# Side-chain replacements in an antibody against a fungal CFEM protein

The target was a CFEM domain-containing protein from Sordariomycetes, possibly a single domain of the full protein. Its site was largely helical, with a hydrophobic patch beside a polar, charged edge.

Target sequence: MQFKTVLVALVAAVASAQDISKIPICAISCFLNNTSGTGCSSVFDFKCLCGNAPYFGRVQACATTACSAADQAKTLAWAKGTCSSVGVPLPE

Starting antibody Fv: VH: QVQLVQSGAEVKKPGASVKVSCKAFGYTFKYFYIHWVRQAPGQGLEWVGWIAIKNGKTRYAQKFQGRVTMTRDTSISTAYMELSRLRSDDTAVYYCARAYLYQSGILFSWGQGTMVTVSS VL: DIQMTQSPSSVSASVGDRVTIACQASQYISNKLNWYQQRPGKAPQLLIYAADDLYSGVPSRFSGSGSGTDFTLTINSLQPEDFATYYCQQSYSDPVTFGGGTKLEIK

Modelled complex:
């Protein structure tokens, strides 16, 4: 069994992960500016942030005023996909 | 609403330097890249460089290396571009534009532009 | 550096027309293609980012498509305010680079 086959599969899985360029621009500052009190080390540490329900509550509230309804839906979908990809899925 | 306001028009002689300012009004200044893009009369857009506001790191287009310096003063939310040893083909409108950290290069907000005229 | 080639360099069209502008990158840029509108005497404004996402406040008659190297901007039902110059721009790698522009003129 070749180690090379496992690396190819891992690269493909990583390539399907988060794409920060697809976060709606109206929502970017919502993610950046609401990290107080999370205990996470950086503004896009989603492995840590996805476990913080108050953080996503603040992001959602921010996006409600900053984004159109369509961009709010895109923001939620992006967040759900990203948290799922780092193994800490958001609750339904 | 975040807004970029640039300093006024400049007329310079060849060999001089110019320093253009770009003041950001908004919630948080530190999470941006400020790009500088110029446009000669009747021409397209030409990238000059960027500065990362958080740490002051810069990147310049090769043709401007050695002649351009980009700085920022976070206490007054202002970025600067200084271009030295001016020549007539530096005559252009100079724009500042911003991108968020991690979406660098998506220039979602632009200053009004600063006309720099280089003539003898 | 990644070269961006726009075509056509200019186009004449009437109000109500559908206009398509092409942009080709010299190498793979994923979805990292942005479109800007510049009206005469004004700064550029972002229209579309990440190939196909409309920026806030941009009318739905604008749309983008493509990935990899070939991208298009489409304007459906052209309006008087759409007569401007359009630029594509890649944000895949430094230095960011712009296409040469497409001037859209009223017929």
């Amino acid at each position: 069994m070749q180690f090379k086959t496992v690396l190819v599969a891992l690269v493909a899985a990583v390539a399907s992960a988060q794409d920060i360029s697809k976060i709606p621009i109206c929502a970017i500052s919502c993610f950046l500016n609401n990290t107080s009190g999370t205990g996470c080390s950086s503004v896009f540490d989603f492995k840590c942030l996805c476990g913080n329900a108050p953080y996503f509550g603040r992001v959602q509230a921010c996006a409600t005023t900053a984004c159109s309804a369509a961009d709010q839906a895109k923001t939620l979908a992006w967040a759900k996909g990203t948290c799922s990809s780092v193994g800490v899925p958001l609750p339904e | 609403q975040v807004q970029l306001v640039q300093s006024g028009a400049e007329v310079k002689k060849p060999g001089a330097s110019v320093k253009v300012s770009c003041k950001a009004f908004g919630y948080t200044f530190k999470y941006f890249y400020i790009h500088w893009v110029r446009q000669a009369p009747g021409q397209g857009l030409e990238w000059v460089g960027w500065i990362a506001i958080k740490n002051g790191k810069t990147r310049y287009a090769q043709k401007f290396q050695g002649r351009v310096t980009m700085t920022r003063d976070t206490s007054i939310s202002t970025a600067y571009m200084e271009l030295s040893r001016l020549r007539s083909d530096d005559t252009a409108v100079y724009y500042c534009a911003r991108a968020y950290l991690y979406q660098s290069g998506i220039l979602f907000s632009w200053g009004q532009g600063t006309m720099v005229t280089v003539s003898s | 550096d990644i070269q961006m080639t726009q075509s056509p360099s200019s186009v004449s069209a009437s109000v109500g027309d559908r206009v398509t502008i092409a942009c080709q990158a010299s190498q793979y840029i994923s979805n990292k293609l942005n479109w800007y509108q510049q009206r005469p005497g004004k700064a550029p404004q972002l229209l579309i980012y990440a190939a196909d996402d409309l920026y806030s406040g941009v009318p739905s008659r604008f749309s983008g498509s493509g990935s990899g190297t070939d991208f298009t901007l489409t304007i459906n039902s052209l309006q008087p305010e759409d007569f401007a110059t359009y630029y594509c721009q890649q944000s895949y790698s430094d230095p960011v680079t712009f296409g040469g522009g497409t001037k859209l003129e009223i017929k």

All structures and changes in binding were computed, not measured at the bench. The prefixes H: and L: mark the antibody's heavy and light chains, target residues have no prefix, and numbering is sequential along each chain.

At the start, H:Tyr100, H:Phe108, L:Tyr49 and L:Tyr55 surrounded the target's Ile25. H:Tyr102 lay against Ile20, Val43 and Phe44, while H:Gln103 hydrogen-bonded to the backbone of Ile20, Ser21 and Ile23. The light chain formed salt bridges with Asp19, Lys22 and Lys74. Each candidate was made from, and compared with, the best design so far, called the current lead.

## H:T28A and L:Y49G

Together, H:T28A and L:Y49G gave a far poorer predicted binder. H:Thr28, in CDR-H1, had only grazed Asn33, whereas the framework residue L:Tyr49 had rested against Ile25 and hydrogen-bonded to its backbone. The candidate could not be placed reliably on the target. Glycine offers neither a ring nor a hydroxyl, a plausible cause, although the two replacements were not separated.

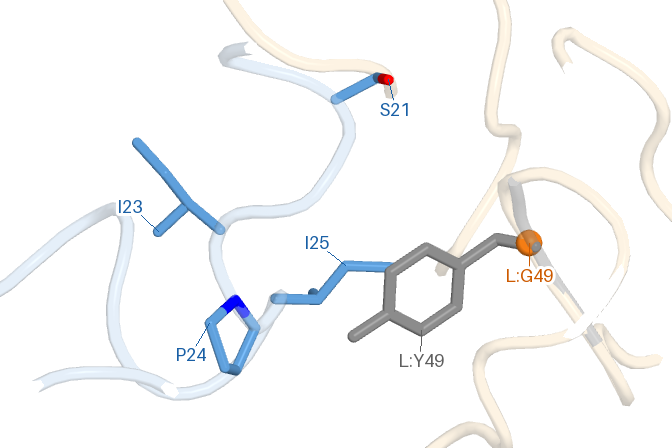
L:Y49G overlaid on the earlier pose near Ser21, Ile23, Pro24 and Ile25, with the old side chain gray, the new residue orange and the target blue. Each close-up shows one of several predicted models, with close polar atoms joined by dashes; the discussion ignores those that don't recur across predictions.

## L:Y55A

Predicted binding fell steeply with L:Y55A in CDR-L2. The tyrosine had covered part of Ile25, and without it no dependable binding arrangement emerged. Alanine's methyl group was probably too small to fill that space.

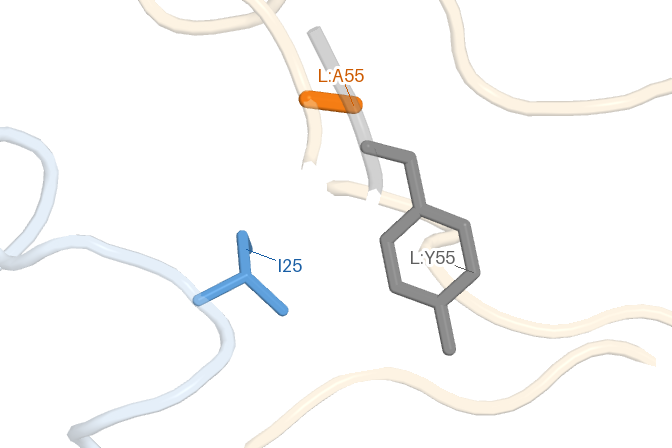
L:Y55A beside the target's Ile25.

## H:F32L

H:F32L, in CDR-H1, produced a far better predicted binder and became the current lead. Neither phenylalanine nor leucine touched the target consistently, so the contacts did not explain the gain. The smaller side chain may have let neighboring loops settle more favorably.

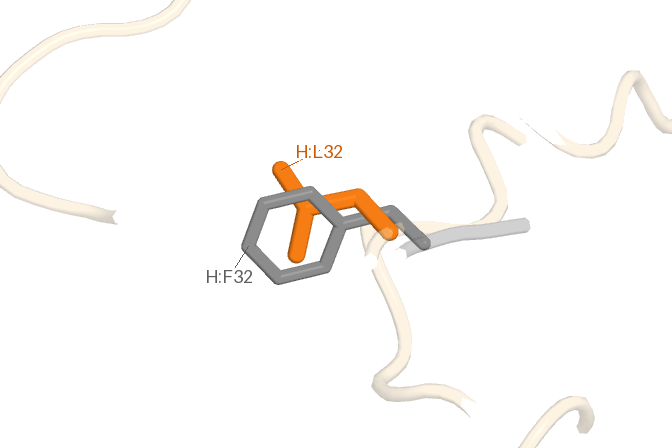
H:F32L, with no target residue near enough to be drawn.

## L:Y49M and L:S56W

The candidate carrying L:Y49M and L:S56W was a much poorer predicted binder. In the lead, L:Tyr49 held Ile25 while L:Ser56, in CDR-L2, brushed Cys26 and Asp71. Afterward, the antibody's placement was uncertain. Losing the tyrosine's hydrogen bond, crowding the rim with tryptophan, or both could have been responsible.

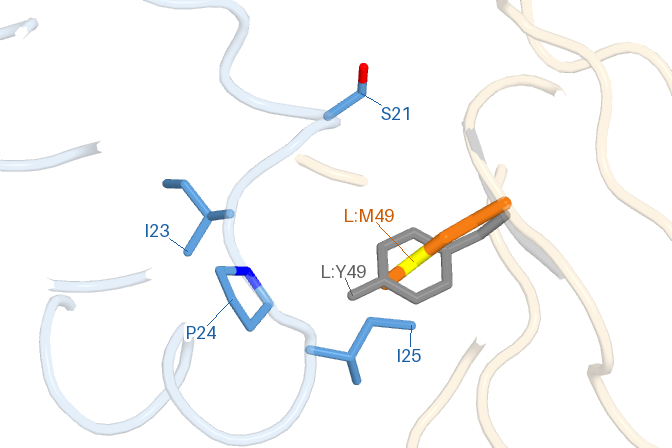
L:Y49M from the paired replacement, overlaid on the earlier pose near Ser21, Ile23, Pro24 and Ile25.

## L:Y55L

L:Y55L made a far poorer predicted binder. The ring that had met Ile25 was gone, and no convincing complex was modelled. Since leucine is sizable and hydrophobic yet shared alanine's fate, the position probably depended on tyrosine's reach or flat aromatic face.

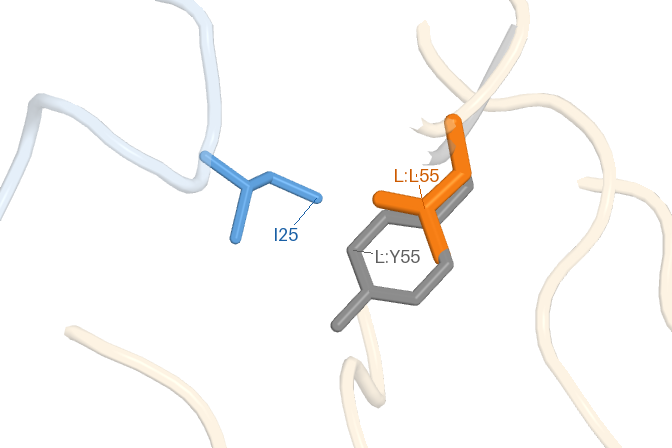
L:Y55L superimposed on the earlier pose beside Ile25.

## L:S56N

With L:S56N, the antibody became a much poorer predicted binder. Serine's faint contacts with Cys26 and Asp71 gave way to equally faint ones with Ser68 and Asp71, and H:Tyr100 gained contact with Leu32. These modest shifts did not account for so large a loss.

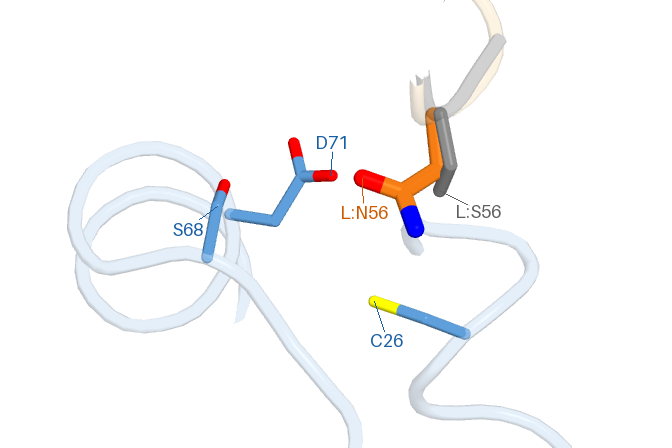
L:S56N with Cys26, Ser68 and Asp71.

## H:T28S

H:T28S left predicted binding essentially unchanged and was not kept. In the current lead, threonine hydrogen-bonded to Asn33, whereas serine only skimmed it. That bond therefore seemed to contribute little.

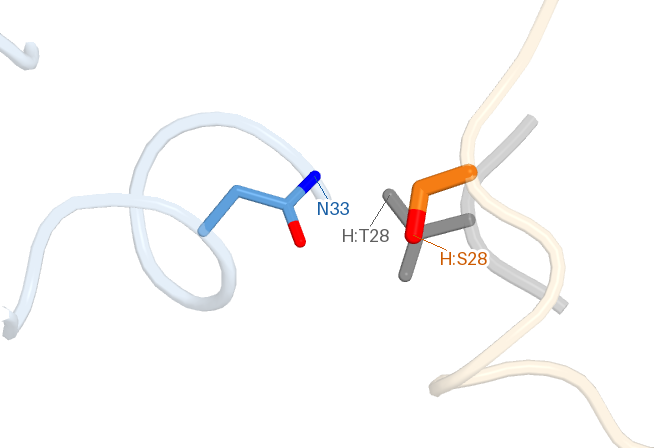
H:T28S beside Asn33.

## L:Y49M

On its own, L:Y49M yielded a far poorer predicted binder. The candidate had no reliable placement, so this replacement was damaging even without L:S56W. Methionine is hydrophobic, but it is flexible and cannot reproduce tyrosine's hydrogen bond, which likely made it a poor partner for Ile25.

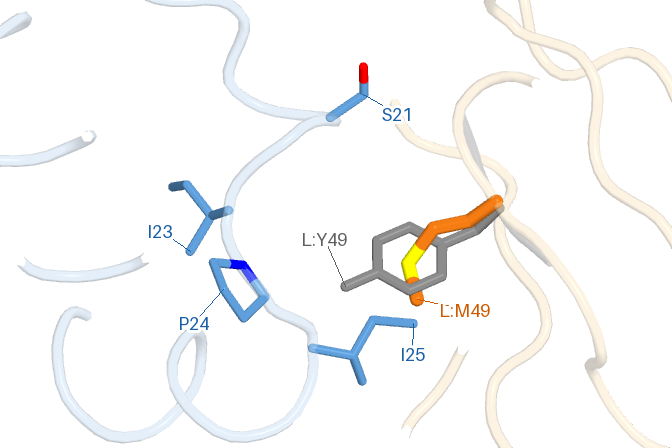
L:Y49M alone, overlaid on the earlier pose near Ser21, Ile23, Pro24 and Ile25.

## L:A50L

The CDR-L2 replacement L:A50L gave a much poorer predicted binder. Alanine had fitted against Ser21 and Lys22, with a backbone hydrogen bond to the latter, but leucine kept only a glancing contact with Ser21. Farther away, H:Tyr100 exchanged Ile25 and Ser29 for Leu32, and H:Gln103 lost its bond to the Ile20 backbone. The larger side chain appeared to push the target out of position, disturbing its fit with both chains.

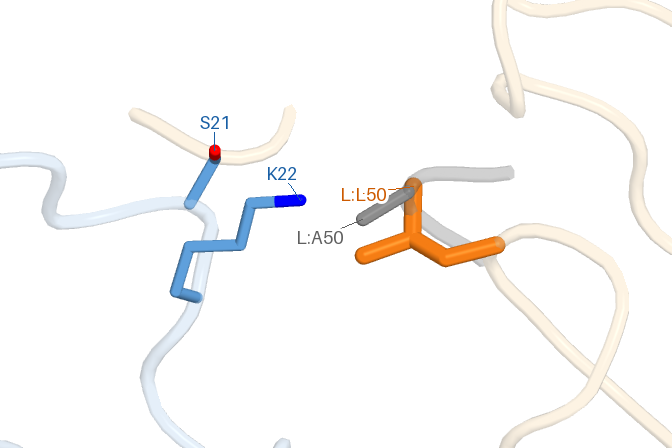
L:A50L next to Ser21 and Lys22.

## H:T28D

The H:T28D candidate was about as good a predicted binder as the current lead, which stayed in place. Aspartate preserved the hydrogen bond to Asn33. This position thus seemed to tolerate small polar residues, even a charged one.

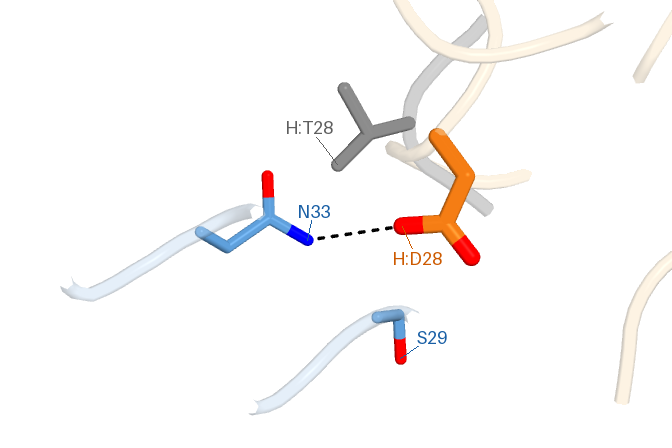
H:T28D with Ser29 and Asn33.

## H:G105R

A far better predicted binder came from H:G105R in CDR-H3, and it became the current lead. Like the glycine, the arginine made no lasting contact with the target. Its neighbors, however, gained hydrophobic contacts: H:Tyr100 with Leu32, H:Leu101 with Phe44, and H:Tyr102 with Ile23. Glycine allows unusual backbone freedom, so replacing it may have steadied the loop in a shape suited to the patch. Whether arginine's charge mattered was not established.

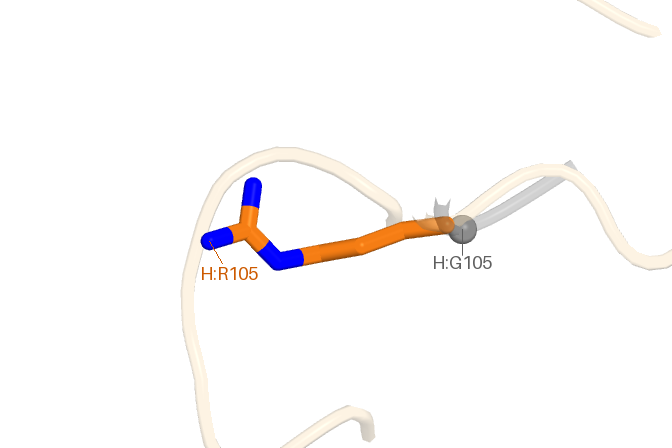
H:G105R, with no target residue within drawing distance.

## H:S104I and L:D53S

Combining H:S104I with L:D53S gave a better predicted binder, and both were carried forward. The CDR-H3 position had no steady contact with the target before or after. In CDR-L2, aspartate's salt bridges to Lys22 and Lys74 gave way to a serine hydrogen bond with Lys22. H:Tyr31 also lost contact with Val43, and H:Tyr100 with Leu32.

These changes offered no clear reason for the gain. Isoleucine may have stiffened the loop, and exposed salt bridges often contribute little because water competes for the charges, but neither replacement could be credited alone.

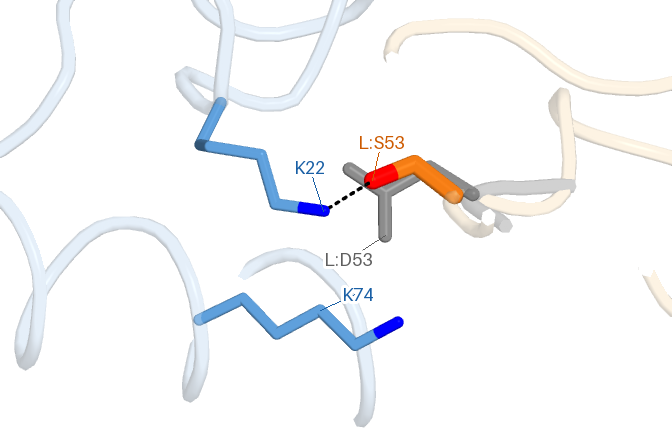
L:D53S with Lys22 and Lys74.

## L:Y49F

L:Y49F resulted in a poorer predicted binder. Phenylalanine stayed against Ile25 and also met Lys22, but the hydrogen bond to the Ile25 backbone disappeared with the hydroxyl. The loss was milder than that from methionine in an earlier lead, suggesting that ring and hydroxyl each contributed.

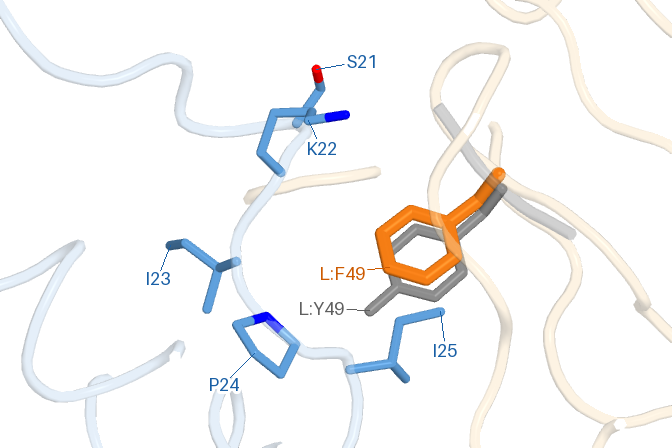
L:Y49F near Ser21, Ile23, Pro24 and Ile25.

## H:Y100F

Predicted binding held roughly level after H:Y100F, which was not adopted. Phenylalanine retained this CDR-H3 tyrosine's contacts with Ile25, Ile28 and Ser29, and H:Tyr27 gained contact with Ser29. Unlike L:Tyr49, this tyrosine had made no hydrogen bond to the target, so its ring apparently sufficed.

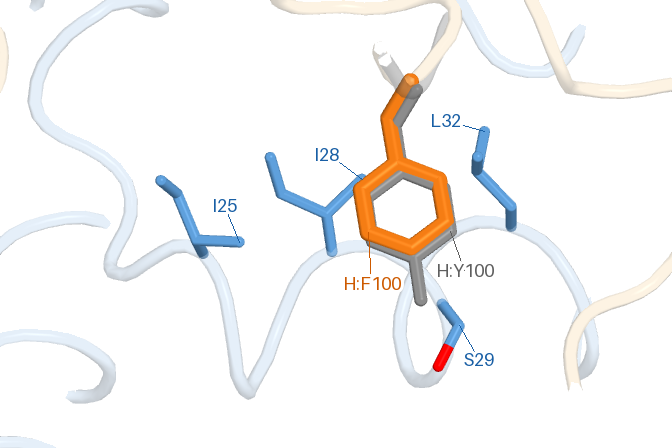
H:Y100F among Ile25, Ile28, Ser29 and Leu32.

## H:Y102L

The H:Y102L candidate was a poorer predicted binder. From CDR-H3, tyrosine had reached Ile20, Ile23, Leu32, Val43, Phe44 and Phe46 and hydrogen-bonded to the Val43 backbone. Leucine kept Ile20, Leu32 and Phe44 and added Ile28, but lost the rest, including the bond. Although H:Tyr100 regained Leu32, the shorter side chain probably left this hydrophobic region underfilled.

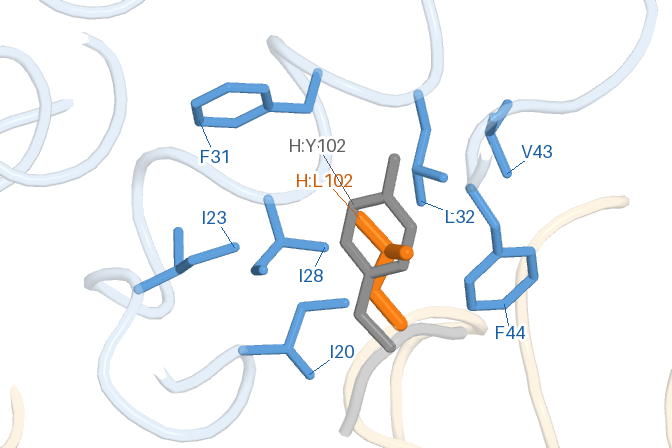
H:Y102L among Ile20, Ile23, Ile28, Phe31, Leu32, Val43 and Phe44.

## The resulting design and the target's preferences

The best design carried H:F32L, H:S104I, H:G105R and L:D53S. It was a far better predicted binder than the starting antibody, with a confidently modelled interface.

Final sequence: VH: QVQLVQSGAEVKKPGASVKVSCKAFGYTFKYLYIHWVRQAPGQGLEWVGWIAIKNGKTRYAQKFQGRVTMTRDTSISTAYMELSRLRSDDTAVYYCARAYLYQIRILFSWGQGTMVTVSS VL: DIQMTQSPSSVSASVGDRVTIACQASQYISNKLNWYQQRPGKAPQLLIYAADSLYSGVPSRFSGSGSGTDFTLTINSLQPEDFATYYCQQSYSDPVTFGGGTKLEIK

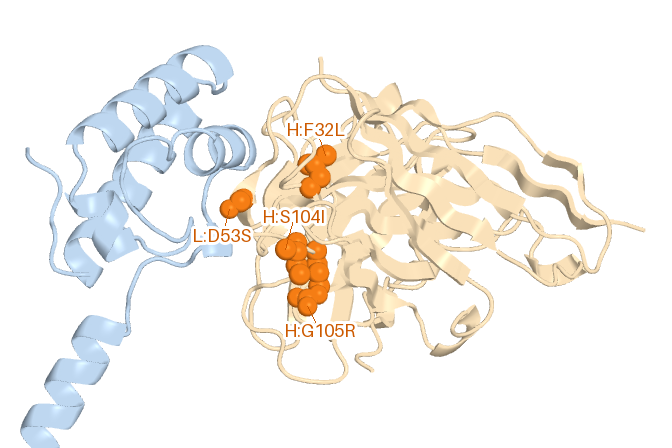
The final complex, with the target pale blue, the antibody pale orange and the side chains that differ from the start as orange spheres.

The predictions favored aromatic rings around Ile25: tyrosine at L:49, where it also bonded to the backbone, tyrosine at L:55, and either tyrosine or phenylalanine at H:100. Tyrosine at H:102 suited the neighboring hydrophobic surface. The polar edge was met by H:Gln103, L:Asn31, L:Lys32 and L:Asp52, although these were never varied.

The largest predicted gains came from leucine at H:32 and arginine at H:105, which lacked steady target contacts and presumably acted through loop shape. Small polar residues were interchangeable at H:28, and the best design did without a charge at L:53. The predictions argued against enlarging L:Ala50, putting asparagine in place of L:Ser56, or exchanging the tyrosines at L:49, L:55 and H:102 for nonaromatic side chains.